# Reading a nanobody interface on cofilin, edit by edit

## The target and its site

The target was cofilin from a fungus, a member of a protein family known for binding actin and severing its filaments. The binder was a nanobody, numbered here sequentially along the chain. Both the structures and the effects on binding came from a structure prediction model's reading of the interface; nothing was measured.

Target sequence: MKTIVVEKSGSEADYSVFEQLLPEQEPRYAVYDFEYDSGEGKRKKICFYSWSPDDAPTRAKMVYASSKSDFRNSLGGSIHAEIQGTDRAEIDYDTVLAKVSKGTAGR

Starting binder sequence: QVQLVESGGGLVQPGGSLRLSCAASGSSIRNRMMGWYRQAPGKQRELVAHIFGNGLTNYADSVKGRFTISRDNAKNTVYLQMNSLKPEDTAVYYCNEAKAYVWDGPRPVAALPGSWGQGTQVTVSS

Folding the sequences together gives this model.
């Protein structure tokens, strides 16, 4: 049995580099210009990330949570999706892909 | 597939000013993550300034108070106003559309570069 797999080279490799910029023990805000194939062509959505890993200090996570809305709003109206991440699984390529592509098709 | 063309570089005396322009074509820079980098001979390219969305700006510590990044979405152009220039500012300056930015609180700590322009030389020499 032969299965044709659509390769995500380039986009997934670039995303992996971005993931490495988010430390295991410190919170961050980030934006990433997420590119994916919608089946009707390439799409790009700017995603805002609130990275608050489980191993970060509790006080730092509280400051990030209380500041998030003001910081996100200061970036302007170009943010198409918001990703809350506490571990690597919540921000991995396939998880974010599912969220951005389902948001386009859902609701 | 944005193409970026930098201009406005040149030779200037210490204390002088230059305004760099980055003209974009092929796609709109509206709401895009744009920035200026520089590379001195034998050094790695370093972030100088970036502008995101409707005007959030951040600067490298070495240029704060002297350089100002701005954009004109109608002209599809990004600018870098450079005042109080020093010999240490001598470099090729590059415009870039970033794929990502990362902040530690209000401080930018990383950028993942994307599309580059060809650069414009700035030389600060007495």

The site on cofilin was a mixed surface. Strand residues Tyr29, Ala30, Val31 and Tyr32 ran through its middle, with Phe18 and Leu21 on one helix and Phe71 and Leu75 on another. Charged residues sat among them: Asp14, Arg28, Asp33 and Lys44.

The binder's long CDR3 covered most of this. Its Lys99, Tyr101 and Trp103 paired backbone to backbone with target Asp33, Val31 and Tyr29. From CDR1, Arg32 formed a salt bridge with Asp33; from CDR2, Phe52 lay against Val31, Ile46, Leu75 and Ile79. This starting binder was the first parent.

## The central strand and the Tyr64 corner

The first mutant was Asn31Gly/Phe52His, in CDR1 and CDR2. It was evaluated for its effect on binding to the target, and the predicted call was neutral, so the parent stayed. Asn31 had made only marginal contact with target Ile46 and Ser78, but Phe52 had packed broadly. Neither replacement touched the target steadily. Elsewhere, binder Lys99 gained a side-chain hydrogen bond to the backbone of Asp33, while Met33 and Tyr101 lost packing on Val31. The gains may have offset the losses.

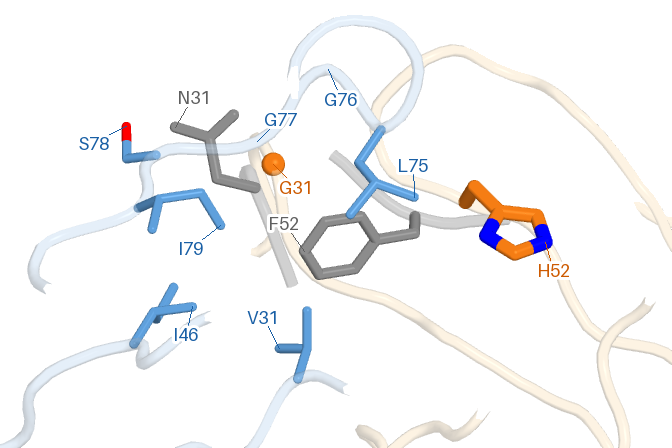
Close-up of Asn31Gly/Phe52His, old side chains gray and new ones orange, with target residues including Val31, Ile46, Leu75 and Ser78 in blue. The close-ups each come from a single predicted structure, whose polar contacts are dashed; a bond that most other predictions lack is treated as absent in the text.

Next came Ala100Ser/Gly105Asn, both in CDR3. With these edits installed, the binder was predicted to prove an equivalent one, and the parent was kept. Ser100 held Ala100's packing on target Phe18 and Tyr32 and added a hydrogen bond to the backbone of Val31. Asn105 kept the backbone hydrogen bond to Tyr64, packed on Tyr29, Tyr64 and Phe71, and hydrogen-bonded to Ser67. Those extra contacts brought no predicted gain, perhaps because polar groups give up water to make them.

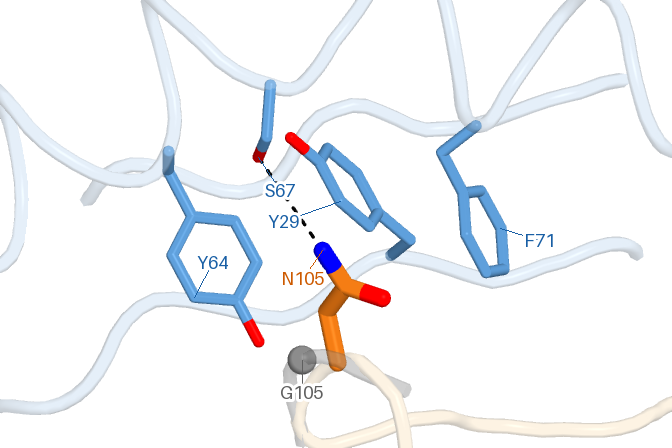
Close-up of Gly105Asn, with target residues Tyr29, Tyr64, Ser67 and Phe71.

Asn31Phe/Gly105Asn tried the same CDR3 edit with a new CDR1 partner. Versus the parent, it was predicted to bind equally well, and it was not carried forward. Phe31 packed on target Ser78, where Asn31 had made only marginal contact. Asn105 again covered Tyr29, Tyr64 and Phe71, this time without the bond to Ser67. Against that, Phe52 lost Val31 and Leu75, and Tyr101 lost its packing on Val31. New contacts at the edge may simply have been traded for old ones nearer the middle.

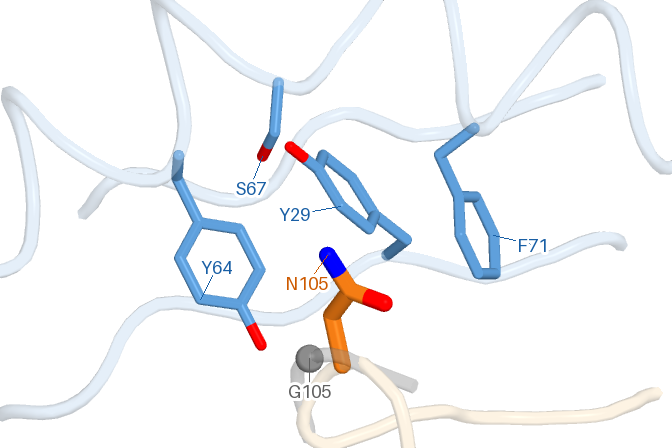
Close-up of Gly105Asn in the Asn31Phe/Gly105Asn mutant, with target residues Tyr29, Tyr64, Ser67 and Phe71.

## The Ser78 loop, Asp33 and the Phe18 helix

Asn31Lys/Gly53His placed two larger side chains near the Ser78 loop. It would seem, from the prediction, that the pair left affinity for the target lower; the parent stood. Lys31 made only marginal contact with Ile46. His53 packed on Ser78 and hydrogen-bonded to it, where Gly53 had barely reached. Phe52 and Tyr101 both lost packing on Val31, but the previous mutant had lost those contacts too, without a penalty. The contacts therefore do not explain the drop.

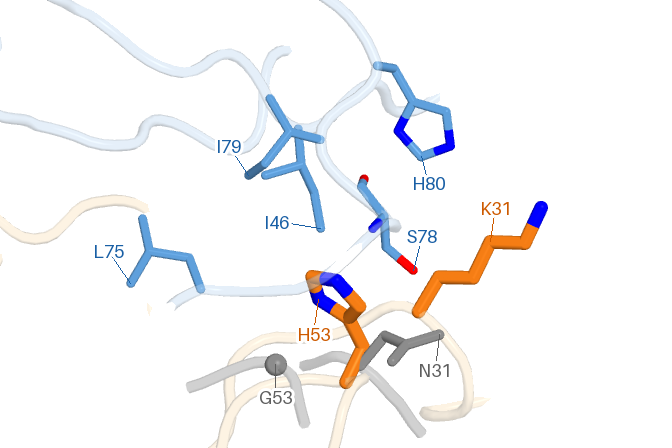
Close-up of Asn31Lys/Gly53His, with target residues including Ile46, Leu75, Ser78 and His80.

Met33His/Asn54Asp followed. For this variant, the predicted strength of binding shrank, and the parent was retained. Met33 had packed on target Val31 and Asp33; His33 packed on Ile46 instead. Asp54 kept Asn54's contact with Gly76 and added a side-chain hydrogen bond to the backbone of Gly77. Tyr101 also lost its packing on Val31. A likely contributor was the polar histidine, less at home than methionine beside Val31 and Ile46.

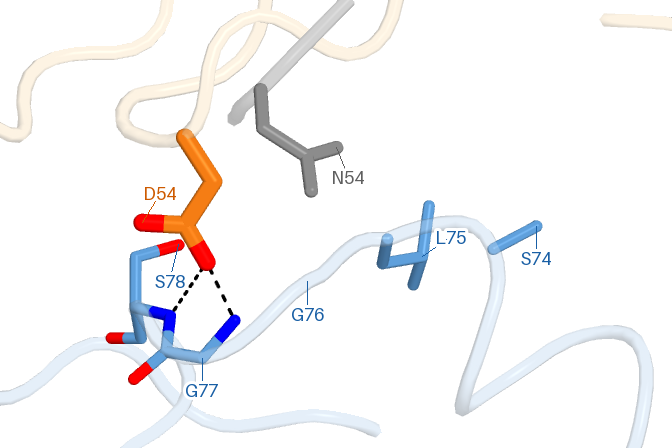
Close-up of Asn54Asp, with target residues Ser74, Leu75, Gly76, Gly77 and Ser78.

The next mutant was Arg32Lys/Leu112Trp. If these edits were made, the prediction ran, binding would probably be compromised, so neither was adopted. Lys32 kept the positive charge but made no steady contact, and Arg32's salt bridge with target Asp33 disappeared. Trp112 packed on Asp14 and Val17, giving up Leu112's contact with Phe18. Losing the salt bridge probably hurt, though the pair does not show how much each edit cost.

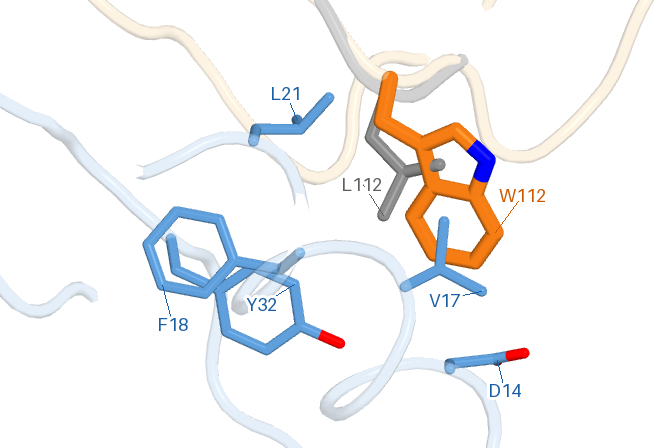
Close-up of Leu112Trp, with target residues Asp14, Val17, Phe18, Leu21 and Tyr32.

Tyr101Leu/Asp104Tyr was evaluated for its effect on binding to the target, and the predicted call was neutral; the parent remained. Leu101 kept both the backbone pairing with Val31 and the packing on it. Tyr104 still packed on target Arg28 but lost Asp104's salt bridge with it and the hydrogen bond to Tyr64. It also removed a negative charge from near Glu26, which may have repaid part of the loss.

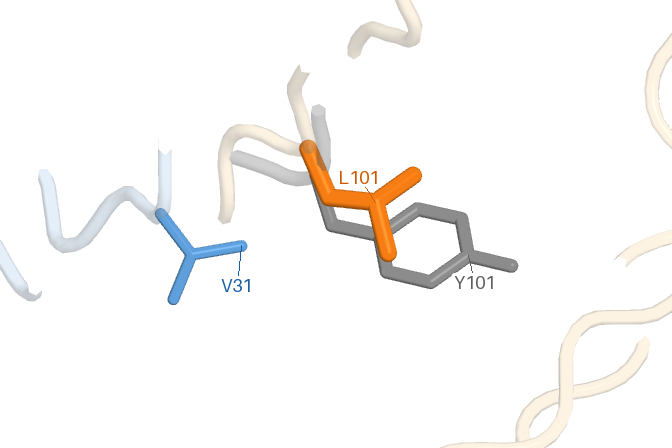
Close-up of Tyr101Leu, with target residue Val31.

Phe52Trp/Ala100Val enlarged one side chain in CDR2 and one in CDR3. With both installed, the binder was predicted to prove an inferior one, and the parent was unchanged. Trp52 lost every steady contact that Phe52 had made. Val100 still packed on target Phe18 and Tyr32, but the whole predicted pose shifted. Added bulk may have been poorly accommodated at one or both positions.

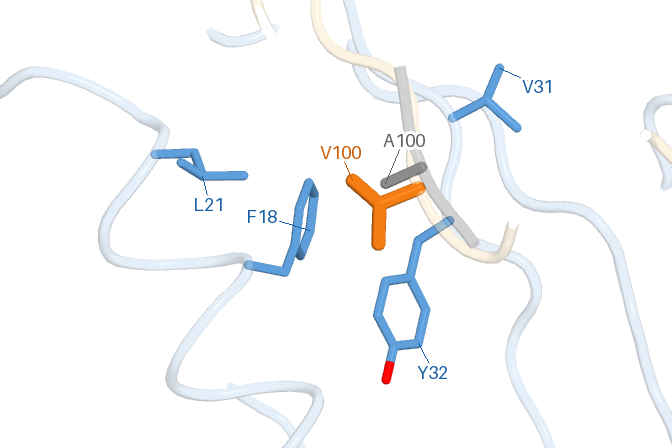
Close-up of Ala100Val, with target residues Phe18, Leu21, Val31 and Tyr32.

## The helix with Phe71 and Leu75

Phe52Ile/Leu56Phe moved the aromatic ring from one CDR2 position to another. Versus the parent, it was predicted to bind better, and it became the new parent. Ile52 kept only Leu75 of Phe52's contacts. Phe56, however, packed on target Phe71, Ser74 and Leu75, where Leu56 had reached Leu75 alone. An aromatic side chain plausibly suits that greasy patch, although the two edits were never separated.

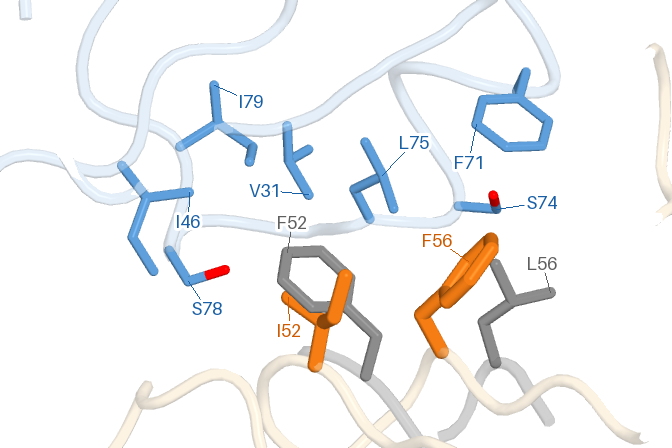
Close-up of Phe52Ile/Leu56Phe, with target residues including Val31, Phe71, Ser74 and Leu75.

On this parent, Asn31Thr/Ile52Met was tried. It would seem, by prediction, that the pair left affinity lower, and Asn31 and Ile52 stayed. Thr31 made only marginal contact with Ser78, on which Asn31 had packed. Met52 barely reached Val31 and Leu75, and neighboring Phe56 lost Phe71. Weaker nonpolar contact with this helix is a reasonable suspect.

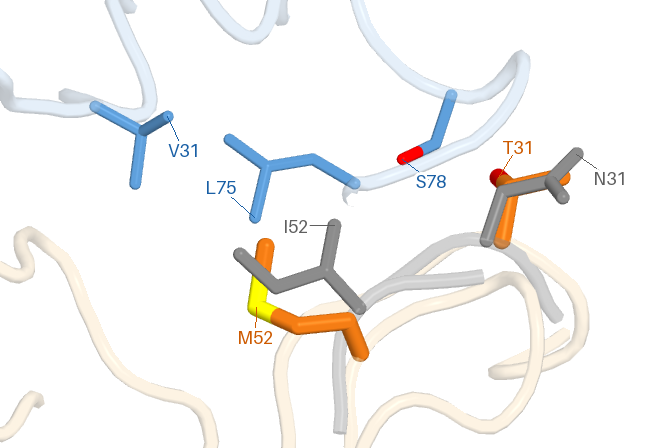
Close-up of Asn31Thr/Ile52Met, with target residues Val31, Leu75 and Ser78.

Glu97Arg/Ala100His changed a charge and a small side chain in CDR3. For this variant, the predicted strength of binding shrank greatly, and the parent held. Glu97 had sat near the like-charged target Asp33, so arginine looked plausible on paper, yet Arg97 found no steady contact. His100 still packed on Phe18 and Tyr32, but the pose shifted and Met33 lost Val31 and Ile46. Histidine's greater size may have been awkward where alanine had fitted.

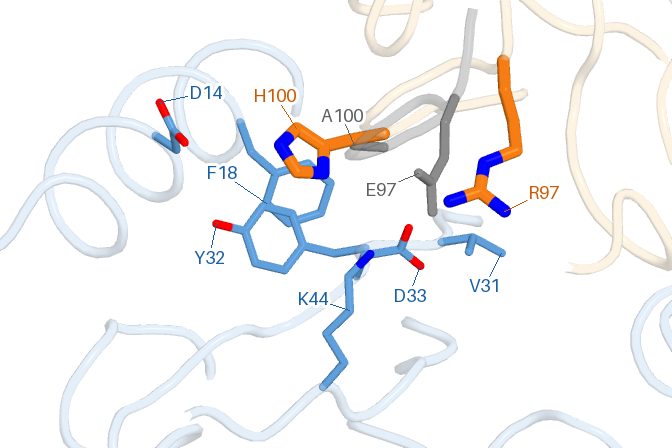
Close-up of Glu97Arg/Ala100His, with target residues including Phe18, Tyr32, Asp33 and Lys44.

## Phe18 again, and the strand at Val31

Met33Pro/Leu112Phe came next. If these edits were made, the prediction ran, binding would probably be improved, and both were carried forward. Pro33 kept packing on target Ile46 but lost Val31. Phe112 exchanged Leu112's contacts with Ile4 and Val6 for Asp14, Val17 and Tyr32, while keeping Phe18. An aromatic ring plausibly suits the company of Phe18 and Tyr32, but proline's share is unknown.

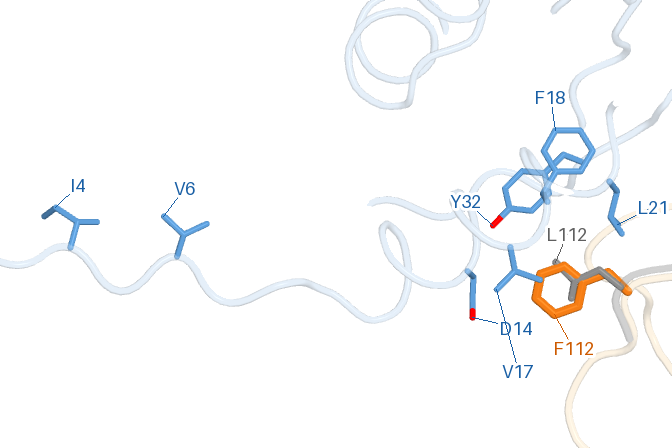
Close-up of Leu112Phe, with target residues including Asp14, Val17, Phe18 and Tyr32.

Asn31His/Tyr101His was then evaluated for its effect on binding to the target, and the predicted call was unfavorable; the parent stayed. His31 packed on Ser78. His101 kept the backbone pairing with target Val31 but lost Tyr101's side-chain packing there. Polar histidine is probably a weaker partner for valine than tyrosine or leucine.

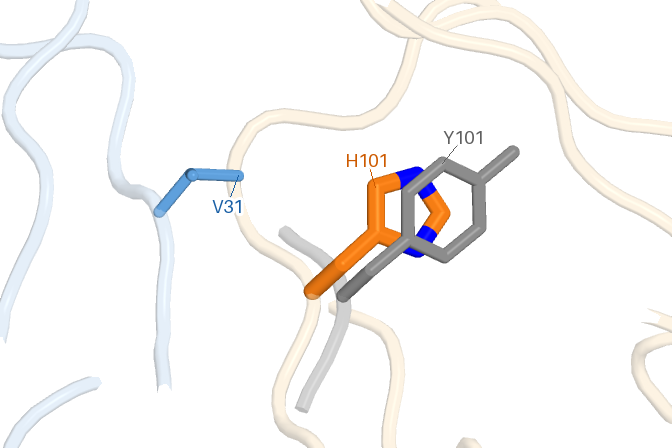
Close-up of Tyr101His, with target residue Val31.

With Ala98Lys/Tyr101Thr installed, the binder was predicted to prove a far inferior one, and neither edit was kept. Lys98 made the same marginal contact with target Asp33 as Ala98, despite its opposite charge. Thr101 preserved the backbone pairing with Val31 but not the packing. Threonine's small side chain offers less nonpolar surface, which may account for part of the fall.

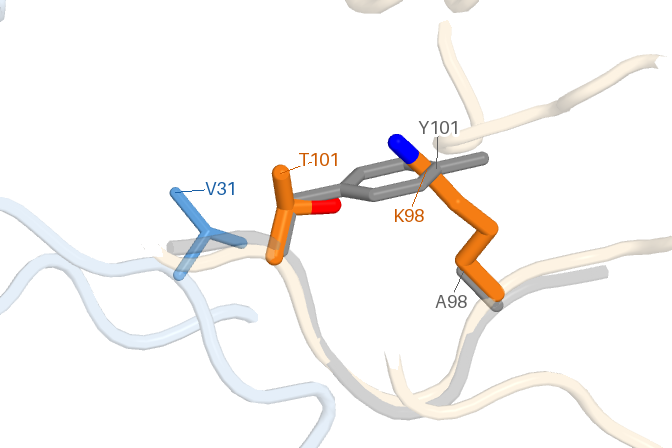
Close-up of Ala98Lys/Tyr101Thr, with target residue Val31.

## Asp33, Arg28 and the Phe71 face

Arg32Tyr/Asp104Trp replaced two charged residues with aromatic ones. Versus the parent, it was predicted to bind worse, and it was set aside. Arg32 had bridged to target Asp33 and packed on Lys44 and Ile46; Tyr32 made only marginal contact with Asp33 and Lys44. Trp104 packed on Arg28 but lost Asp104's salt bridge and its hydrogen bond to Tyr64. Losing two charge pairs at once is the likeliest reason.

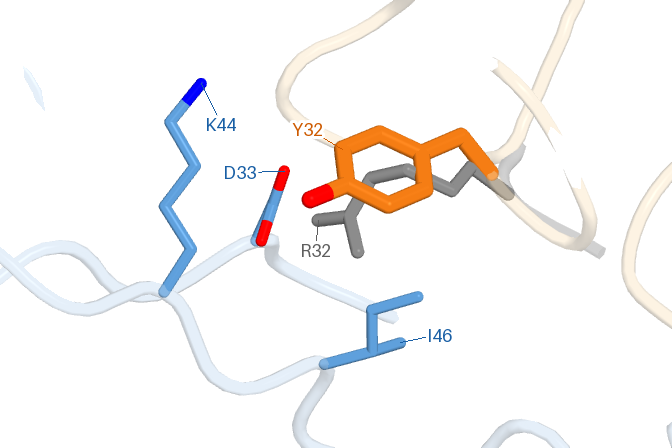
Close-up of Arg32Tyr, with target residues Asp33, Lys44 and Ile46.

Trp103Phe/Pro106Asp altered two further CDR3 positions. It would seem, by prediction, that the pair left affinity higher, and it became the parent. Phe103 kept the backbone pairing with target Tyr29 and the packing on Tyr29 and Phe71, but lost Ala30 and Val31. Asp106 only grazed Phe71, where Pro106 had made no steady contact. Asn31 regained Ser78 and Ile52 regained Val31, while Tyr101 lost its packing on Val31. These mixed changes do not clearly explain the gain.

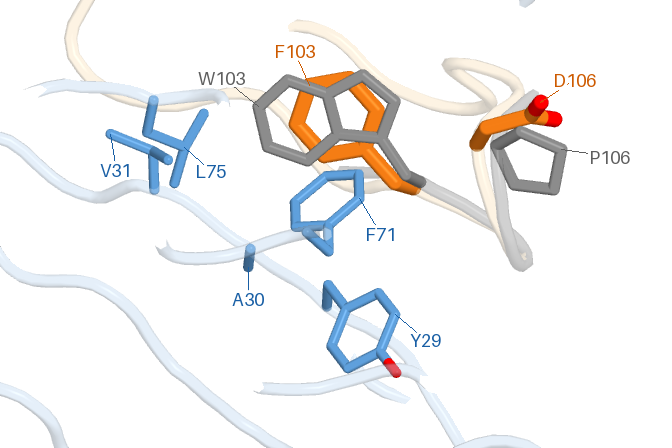
Close-up of Trp103Phe/Pro106Asp, with target residues Tyr29, Ala30, Val31, Phe71 and Leu75.

That last mutant was the best overall, and was predicted to bind far better than the starting binder. It carried Met33Pro, Phe52Ile, Leu56Phe, Trp103Phe, Pro106Asp and Leu112Phe.

Final binder sequence: QVQLVESGGGLVQPGGSLRLSCAASGSSIRNRPMGWYRQAPGKQRELVAHIIGNGFTNYADSVKGRFTISRDNAKNTVYLQMNSLKPEDTAVYYCNEAKAYVFDGDRPVAAFPGSWGQGTQVTVSS

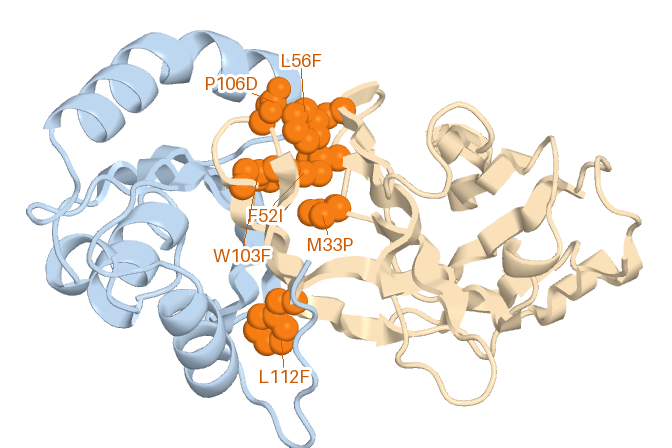
The whole final complex, target pale blue and binder pale orange, with the side chains that differ from the start as orange spheres.

## What this target wants from a binder

The predictions favor aromatic side chains on both helices: Phe112 against cofilin's Phe18, Val17 and Tyr32, and Phe56 against Phe71 and Leu75. Trp112 lost Phe18 and fared worse, though alongside the loss of Arg32. At position 52, isoleucine was in the improved pair, whereas tryptophan and methionine appeared in weaker ones.

They also favor keeping Arg32 for target Asp33, since both mutants without it fell. Asp104 pairs with Arg28, but the evidence for it is mixed: one mutant lacking it held level. Position 100 seems best kept small; serine was tolerated, while valine and histidine came with losses.

At position 101, tyrosine or leucine looks safer than histidine or threonine beside Val31, even though Tyr101 no longer packed there in the final model. Phe103 still paired with Tyr29 and packed on Phe71. Position 33 accepted proline in an improved pair and histidine in a weaker one.

The things to avoid are bulk at position 100, polar replacements at 101, and trust in a new contact for its own sake: extra hydrogen bonds around Tyr64 and Ser78 brought no predicted gain. Because every mutant combined two edits, these remain leanings rather than rules.